# Fitting a helical minibinder to an Elizabethkingia regulator

The site on this helix-turn-helix transcriptional regulator from Elizabethkingia posed a mixed chemical problem. Leucine, isoleucine and aromatic side chains lay among arginines and lysines, so a binder had to cover oily surface while accommodating the charges around it. All structures and binding effects described here were predicted by computation, not measured.

Target sequence: MSNIEEPKKDYPVVRRFILAMYYIIATEGYRGKKTLCDITGIDRGTLNHLEKDNFRKLPTEWLTIFVEKYKISAHWLLTGKGKIKEGVYLSPDRIKALLNEAE

Starting binder: SIKEKQKEIEKEVKEIEKDVDFEGSNKEELEKVLEILQKLAIELAELFEEALEKTSADKVYKAFKDVFYYMNELVDKIEDALDSQ

In silico complex, binder last:
């Protein structure tokens, strides 16, 4: 049985991570990648290599930083679905406030 | 359209690079250029966020990667020039 194909090398999570990186740089008011790396501790050289070669290994701790510090959607990073940043949905307190105003 | 606005931003960034004197500009002039690039980066990020609502992240990556890369390389050059002063 020799019809098992090698997995096609394609890492869309890496591409979405790079998009998120540029989004963060702009929306946080950072000057550039250097500032992001200084603040987060992400190694700039490793990041530059990943940007040039999207098939390199993405350290999972970098994903955690983007999700936890910058509120990038883990769902979007992993699947490409949904919004790039976690949206503010109506909390129970917010819903109660809106219902009280309607009365 | 998003594509037209993206091309306008890319053109502005290229014109800025042509006009910047990395060796002759003083600190204040280089910092003003960085402020302009930050505003353009915000505009570009808003455009690609809008594009993400209309198409796949793969297509957005292909459309926007080069302008973001180019803009960030220009910022790096300006920051290097500032550090050398």
């Amino acid at each position: 049985m020799s019809n098992i194909e090698e997995p096609k090398k394609d890492y869309p999570v890496v591409r979405r991570f790079i998009l998120a990186m540029y989004y963060i740089i702009a929306t946080e008011g950072y000057r550039g990648k250097k500032t992001l790396c200084d603040i987060t501790g992400i190694d700039r050289g490793t990041l530059n290599h990943l940007e040039k070669d999207n098939f390199r290994k993405l350290p999972t701790e970098w994903l955690t930083i983007f999700v936890e510090k910058y509120k990038i959607s883990a769902h979007w990073l992993l699947t490409g679905k949904g919004k790039i940043k976690e949206g503010v949905y109506l909390s129970p307190d917010r819903i109660k406030a809106l219902l009280n105003e309607a009365e | 359209s998003i594509k037209e606005k993206q091309k306008e931003i890319e053109k502005e960034v290229k014109e800025i690079e042509k006009d910047v004197d990395f060796e002759g500009s003083n600190k204040e002039e280089l910092e003003k250029v960085l402020e302009i690039l930050q505003k353009l980066a915000i505009e570009l990020a808003e455009l690609f966020e809008e594009a993400l609502e209309k198409t796949s992240a793969d297509k957005v990556y292909k459309a926007f990667k080069d302008v973001f890369y180019y803009m960030n390389e220009l910022v790096d050059k300006i920051e290097d020039a500032l550090d050398s002063q």

The 85-residue binder met the target with its second and third helices. Each variant added one mutation to the template, the best design up to that point, and was compared with it. Mutations were carried forward only where stated.

## 1. D83E

The binder mutation D83E was predicted to leave binding about unchanged. Near the end of helix 3, aspartate only grazed target K34, and the longer glutamate did the same without forming a salt bridge.

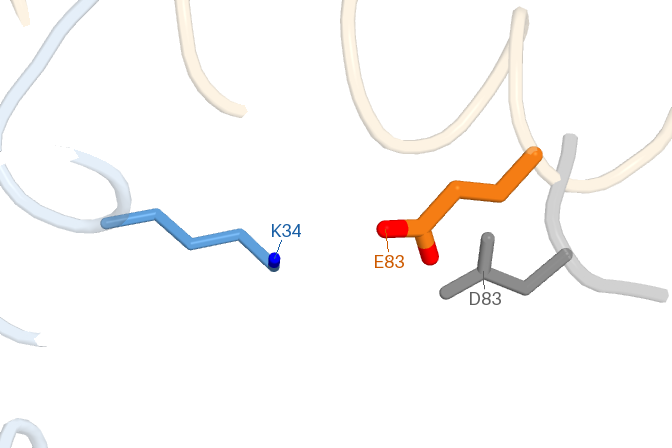
D83E beside target K34, with the old side chain in gray, the new one in orange and the target in blue. These views use one predicted model apiece and draw its polar contacts as dashes; the description keeps to bonds found in a majority of the models.

## 2. F48Y

F48Y was predicted to diminish binding greatly. From helix 2, phenylalanine had rested against target L19, Y23 and I84. Tyrosine still touched L19 and Y23 and hydrogen-bonded to their backbone, but lost I84. The new bonds may not have repaid the cost of fitting a polar hydroxyl into a hydrophobic patch.

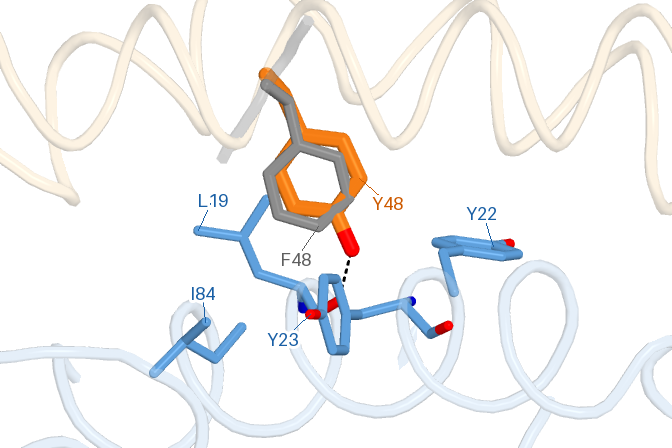
F48Y with target L19, Y22, Y23 and I84.

## 3. K62E

A predicted boost in binding made K62E the new template. Neither side chain at this helix 3 position held a steady target contact, although binder I42 gained one with target A26. Direct contacts did not explain the result, but removing a positive charge facing an arginine-rich surface may have eased repulsion.

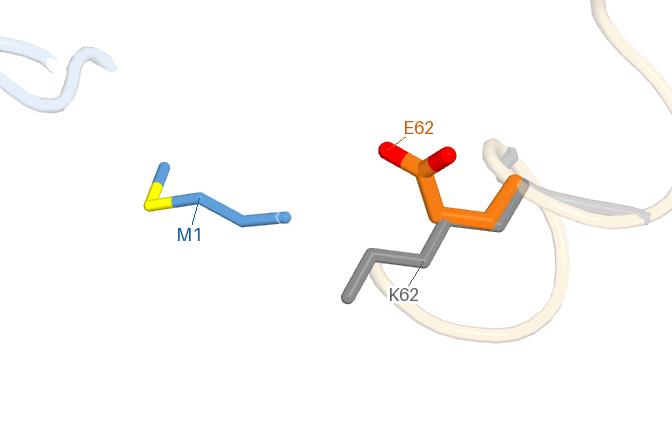
K62E with target M1.

## 4. E49W

With E49W, predicted binding diminished sharply. The helix 2 glutamate had both leaned on target Y23 and hydrogen-bonded to it. Tryptophan covered Y23 and reached target P92, but gave up the bond. Binder I42, L52 and V60 also lost touch with target A26, W76 and L19, respectively, suggesting that the bulky ring unsettled the wider fit.

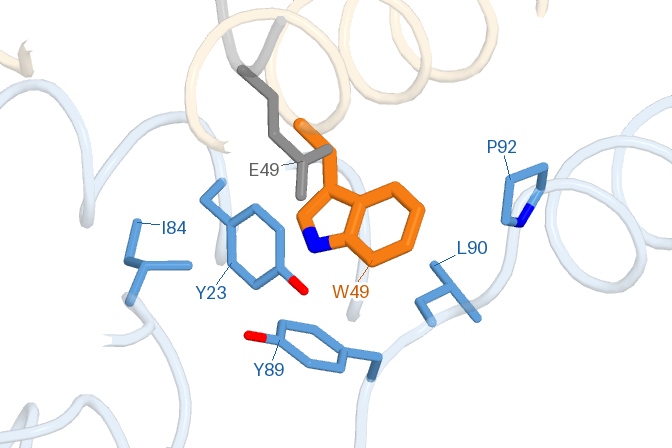
E49W with target Y23, I84, Y89, L90 and P92.

## 5. F68I

F68I made little difference to predicted binding. Isoleucine sat against target Y22 from helix 3, as phenylalanine had, so an aromatic ring seemed unnecessary. Binder F48 also reached Y22, and binder E31 and D76 gained salt bridges to target R31 and K33, while binder N72 lost its hydrogen bond to the K33 backbone.

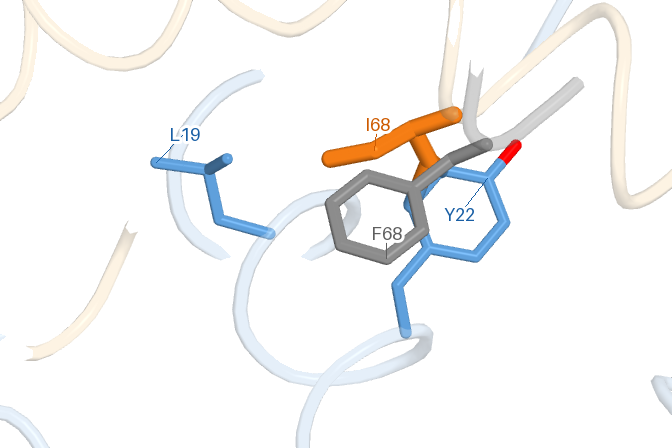
F68I with target L19 and Y22.

## 6. D58K

D58K was expected to diminish binding severely. Aspartate on helix 3 had formed a salt bridge with target R15, whereas lysine merely lay against it, and binder V60 slipped off target L19. Replacing an attractive charge pair with like charges was the probable cause.

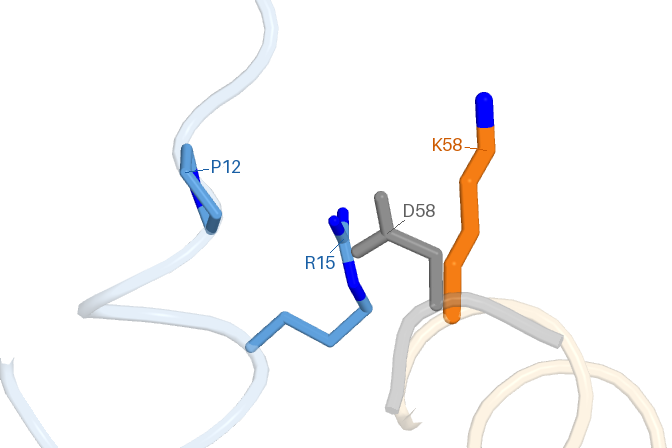
D58K with target P12 and R15.

## 7. A45L

For A45L, the prediction was diminished binding. The helix 2 alanine had only brushed target Y23 and A26, while leucine pressed against both and against T27. However, binder I42 parted from target A26, and binder L52 from target W76. The larger side chain may have propped the helix away from the surface.

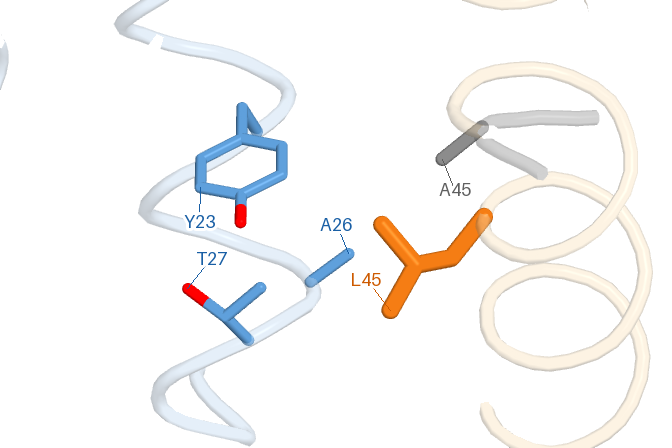
A45L with target Y23, A26 and T27.

## 8. Y61R

Predicted binding diminished steeply with Y61R. From helix 3, tyrosine had spanned target R15, I18 and L19 and hydrogen-bonded to target N54. Arginine retained only the L19 packing and brought positive charge close to R15.

Binder A45 gained contact with target Y23, but binder F48 and A57 lost target Y23 and R16, and the salt bridge from binder D58 to R15 broke. Lost packing and repulsion probably both contributed.

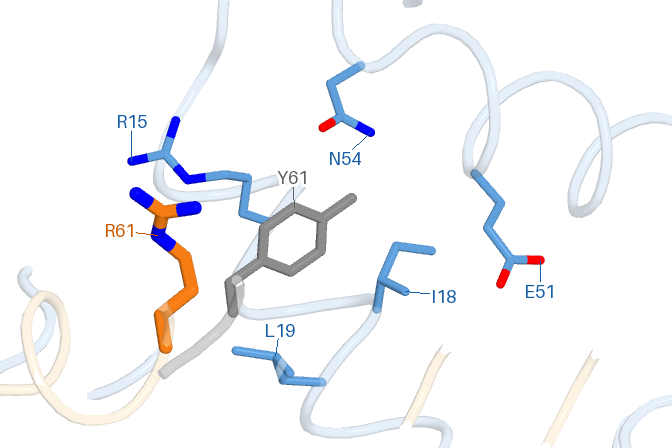
Y61R with target R15, I18, L19, E51 and N54.

## 9. E62Y

E62Y was predicted to hold binding roughly level. Unlike glutamate, tyrosine lay against target R15, although binder I42 lost target A26. Since a neutral residue served about as well as an acid, the earlier gain here may have owed more to removing lysine than to adding negative charge.

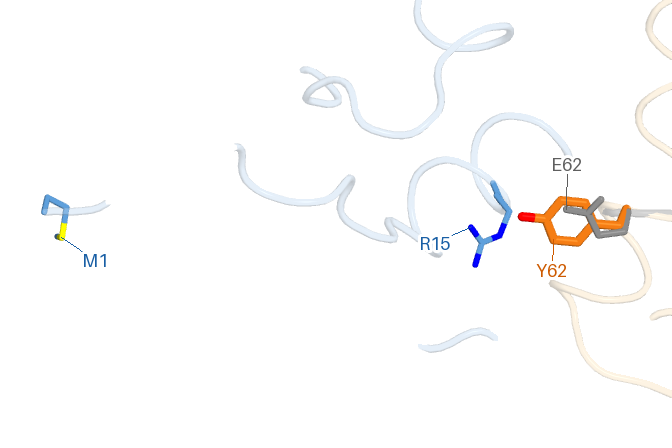
E62Y with target M1 and R15.

## 10. A57I

A57I was computed to diminish binding by a wide margin. Alanine on helix 3 had nestled against target R16. Isoleucine added target L19, and binder K65 reached target E51, but binder V60 lost L19 and binder I42 lost target A26. The branched side chain seemed to crowd a close approach between the proteins.

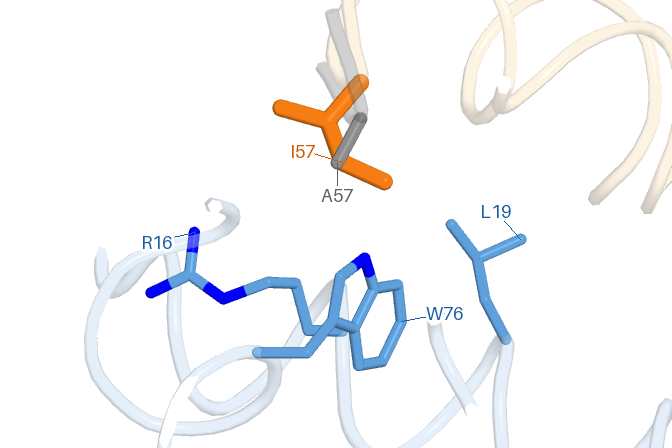
A57I with target R16, L19 and W76.

## 11. E49A

E49A was predicted to diminish binding. Alanine scarcely reached target Y23, giving up glutamate's packing and hydrogen bond, and binder V60 again lost target L19. Because trimming this side chain also carried a cost, crowding alone seemed insufficient to explain the position's sensitivity.

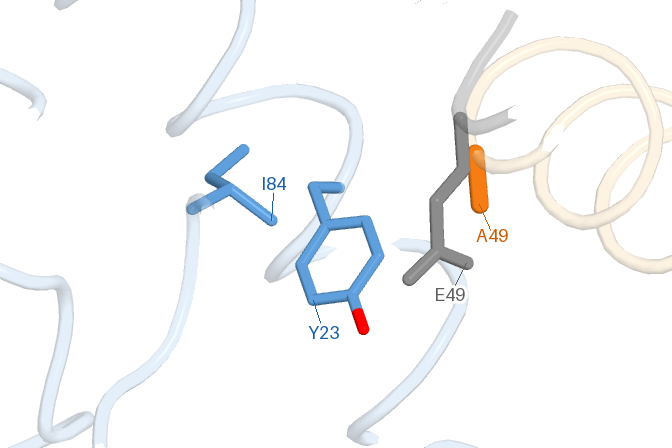
E49A with target Y23 and I84.

## 12. L52I

Despite its chemical modesty, L52I diminished predicted binding. Both isomers touched target W76 and I84 from helix 2, but with isoleucine, binder I42 and V60 lost target A26 and L19. Branching closer to the backbone may have altered how the helix sat.

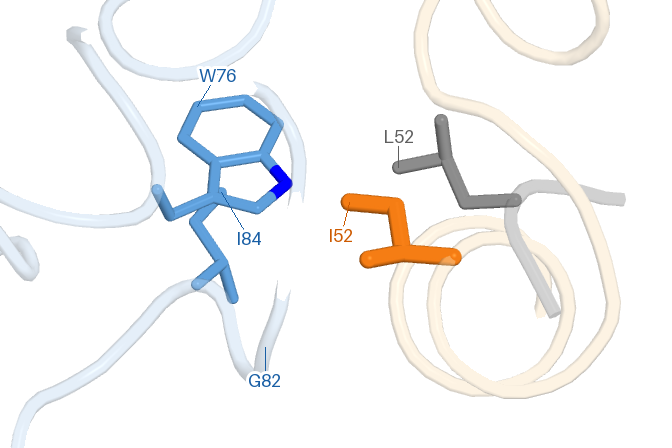
L52I with target W76, G82 and I84.

## 13. E49D

Binding was predicted to diminish greatly with E49D. Aspartate kept the charge and still touched target Y23, but made no hydrogen bond. Binder I42, V60 and Y61 lost target A26, L19 and I18, respectively. Together, the substitutions at this position suggested that glutamate's reach and polar tip mattered in combination.

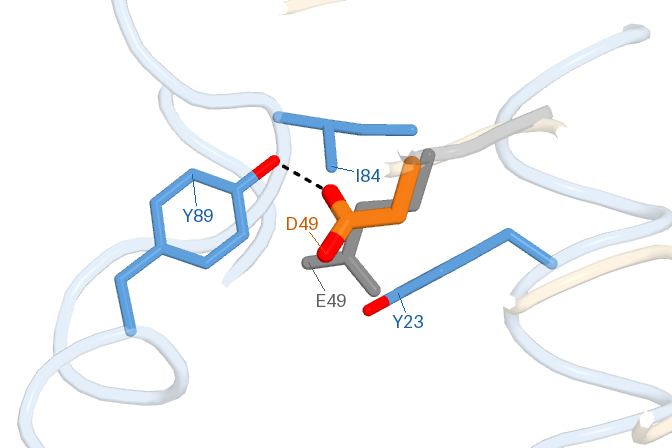
E49D with target Y23, I84 and Y89.

## 14. F48L

F48L was predicted to boost binding and joined K62E in the template. Leucine kept target L19 but released target Y23 and I84. Binder A45 now settled against Y23, while binder I42 lost target A26. Given the result with tyrosine, a smaller, wholly nonpolar side chain may have let helix 2 seat more comfortably.

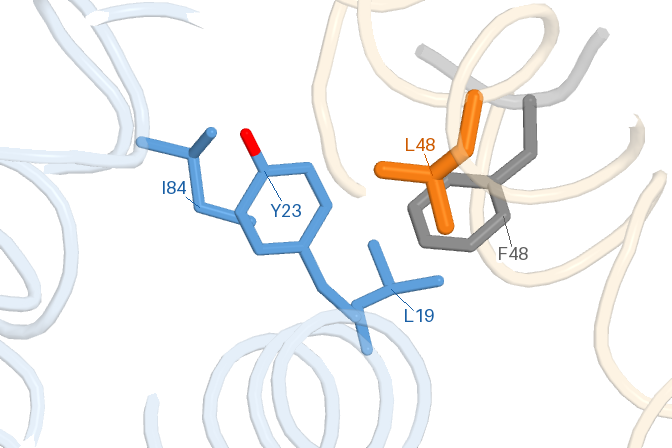
F48L with target L19, Y23 and I84.

## 15. E28A

No appreciable change in binding was predicted for E28A. Neither glutamate nor alanine at this helix 2 position made steady contact with the target, consistent with a location outside the interface.

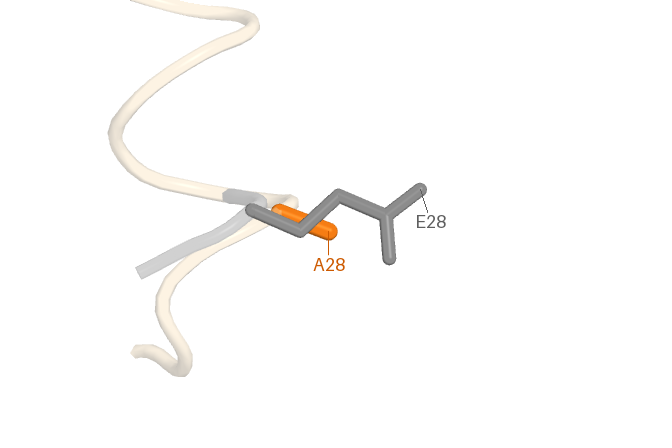
E28A, with no target residue near enough to be drawn.

## 16. Q38Y

Q38Y diminished predicted binding heavily. Glutamine on helix 2 had hydrogen-bonded to the backbone of G29 in a target loop. Tyrosine only rested against G29, although binder L48 gained target Y23. The rigid ring was probably a poor substitute for a flexible amide that could satisfy the loop's polar backbone.

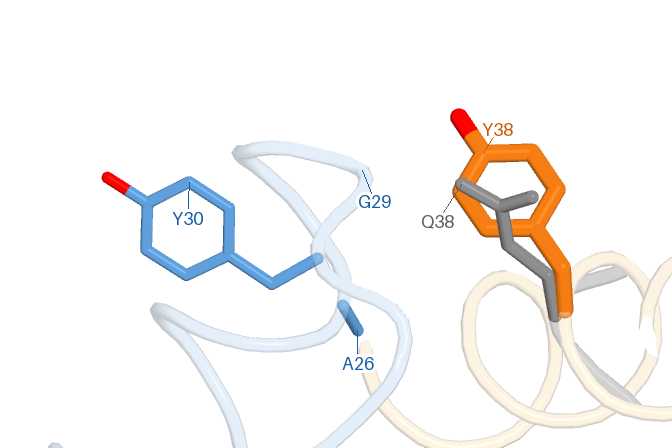
Q38Y with target A26, G29 and Y30.

## 17. A41F

With A41F, expected binding stayed much the same. Alanine on helix 2 had skimmed target A26, whereas phenylalanine reached target Y22. Binder N72 lost Y22 and binder A45 lost target Y23, so the gain and losses may have cancelled.

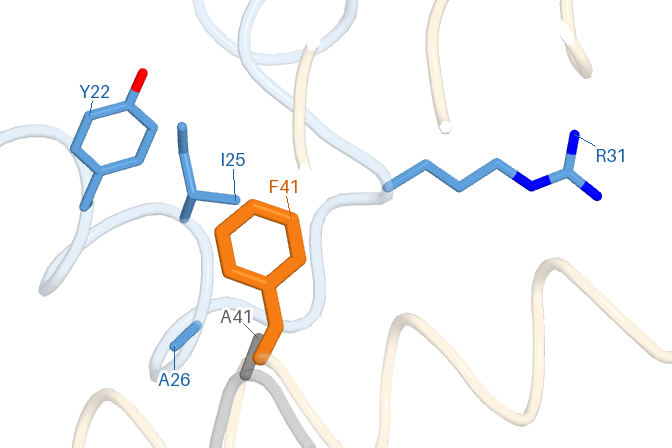
A41F with target Y22, I25, A26 and R31.

## The final design

The best design carried K62E and F48L. It was predicted to boost binding greatly over the starting binder, and its interface was modelled with confidence.

Final binder: SIKEKQKEIEKEVKEIEKDVDFEGSNKEELEKVLEILQKLAIELAELLEEALEKTSADKVYEAFKDVFYYMNELVDKIEDALDSQ

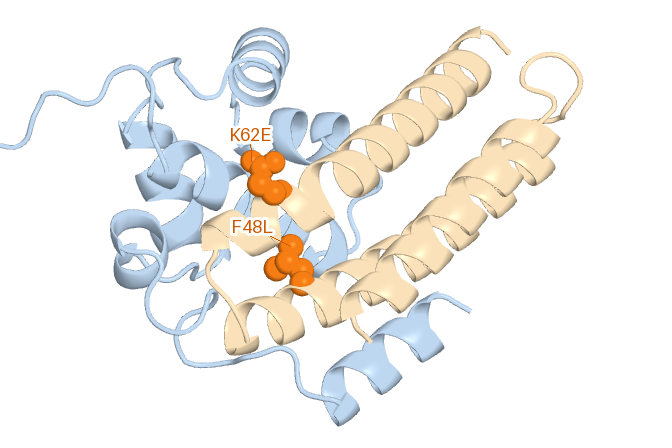
The final complex, with the target in pale blue, the binder in pale orange and the side chains changed from the start as orange spheres.

## What the predictions favored

The predictions favored a close hydrophobic fit, with leucine at binder position 48 against target L19 and at position 52 against target W76 and I84. Alanine suited binder positions 45 and 57, where larger residues added contacts yet diminished predicted binding. Binder position 68 accepted either phenylalanine or isoleucine against target Y22.

The polar anchors were binder Q38 on the target G29 backbone, binder D58 paired with target R15, and binder Y61, which combined broad packing with a hydrogen bond to target N54. Glutamate outperformed every replacement tried at binder position 49, although in the final model it lay against target Y23 without the earlier hydrogen bond. Salt bridges from binder E31, E53 and D76 to target R31, K83 and R44 also appeared in that model but were not tested by mutation.

The features to avoid were positive charge at binder positions 58, 61 and 62, tyrosine at 38 or 48, and extra bulk where the helices approached the target closely. Against this surface, shape and charge appeared to matter more than added contact.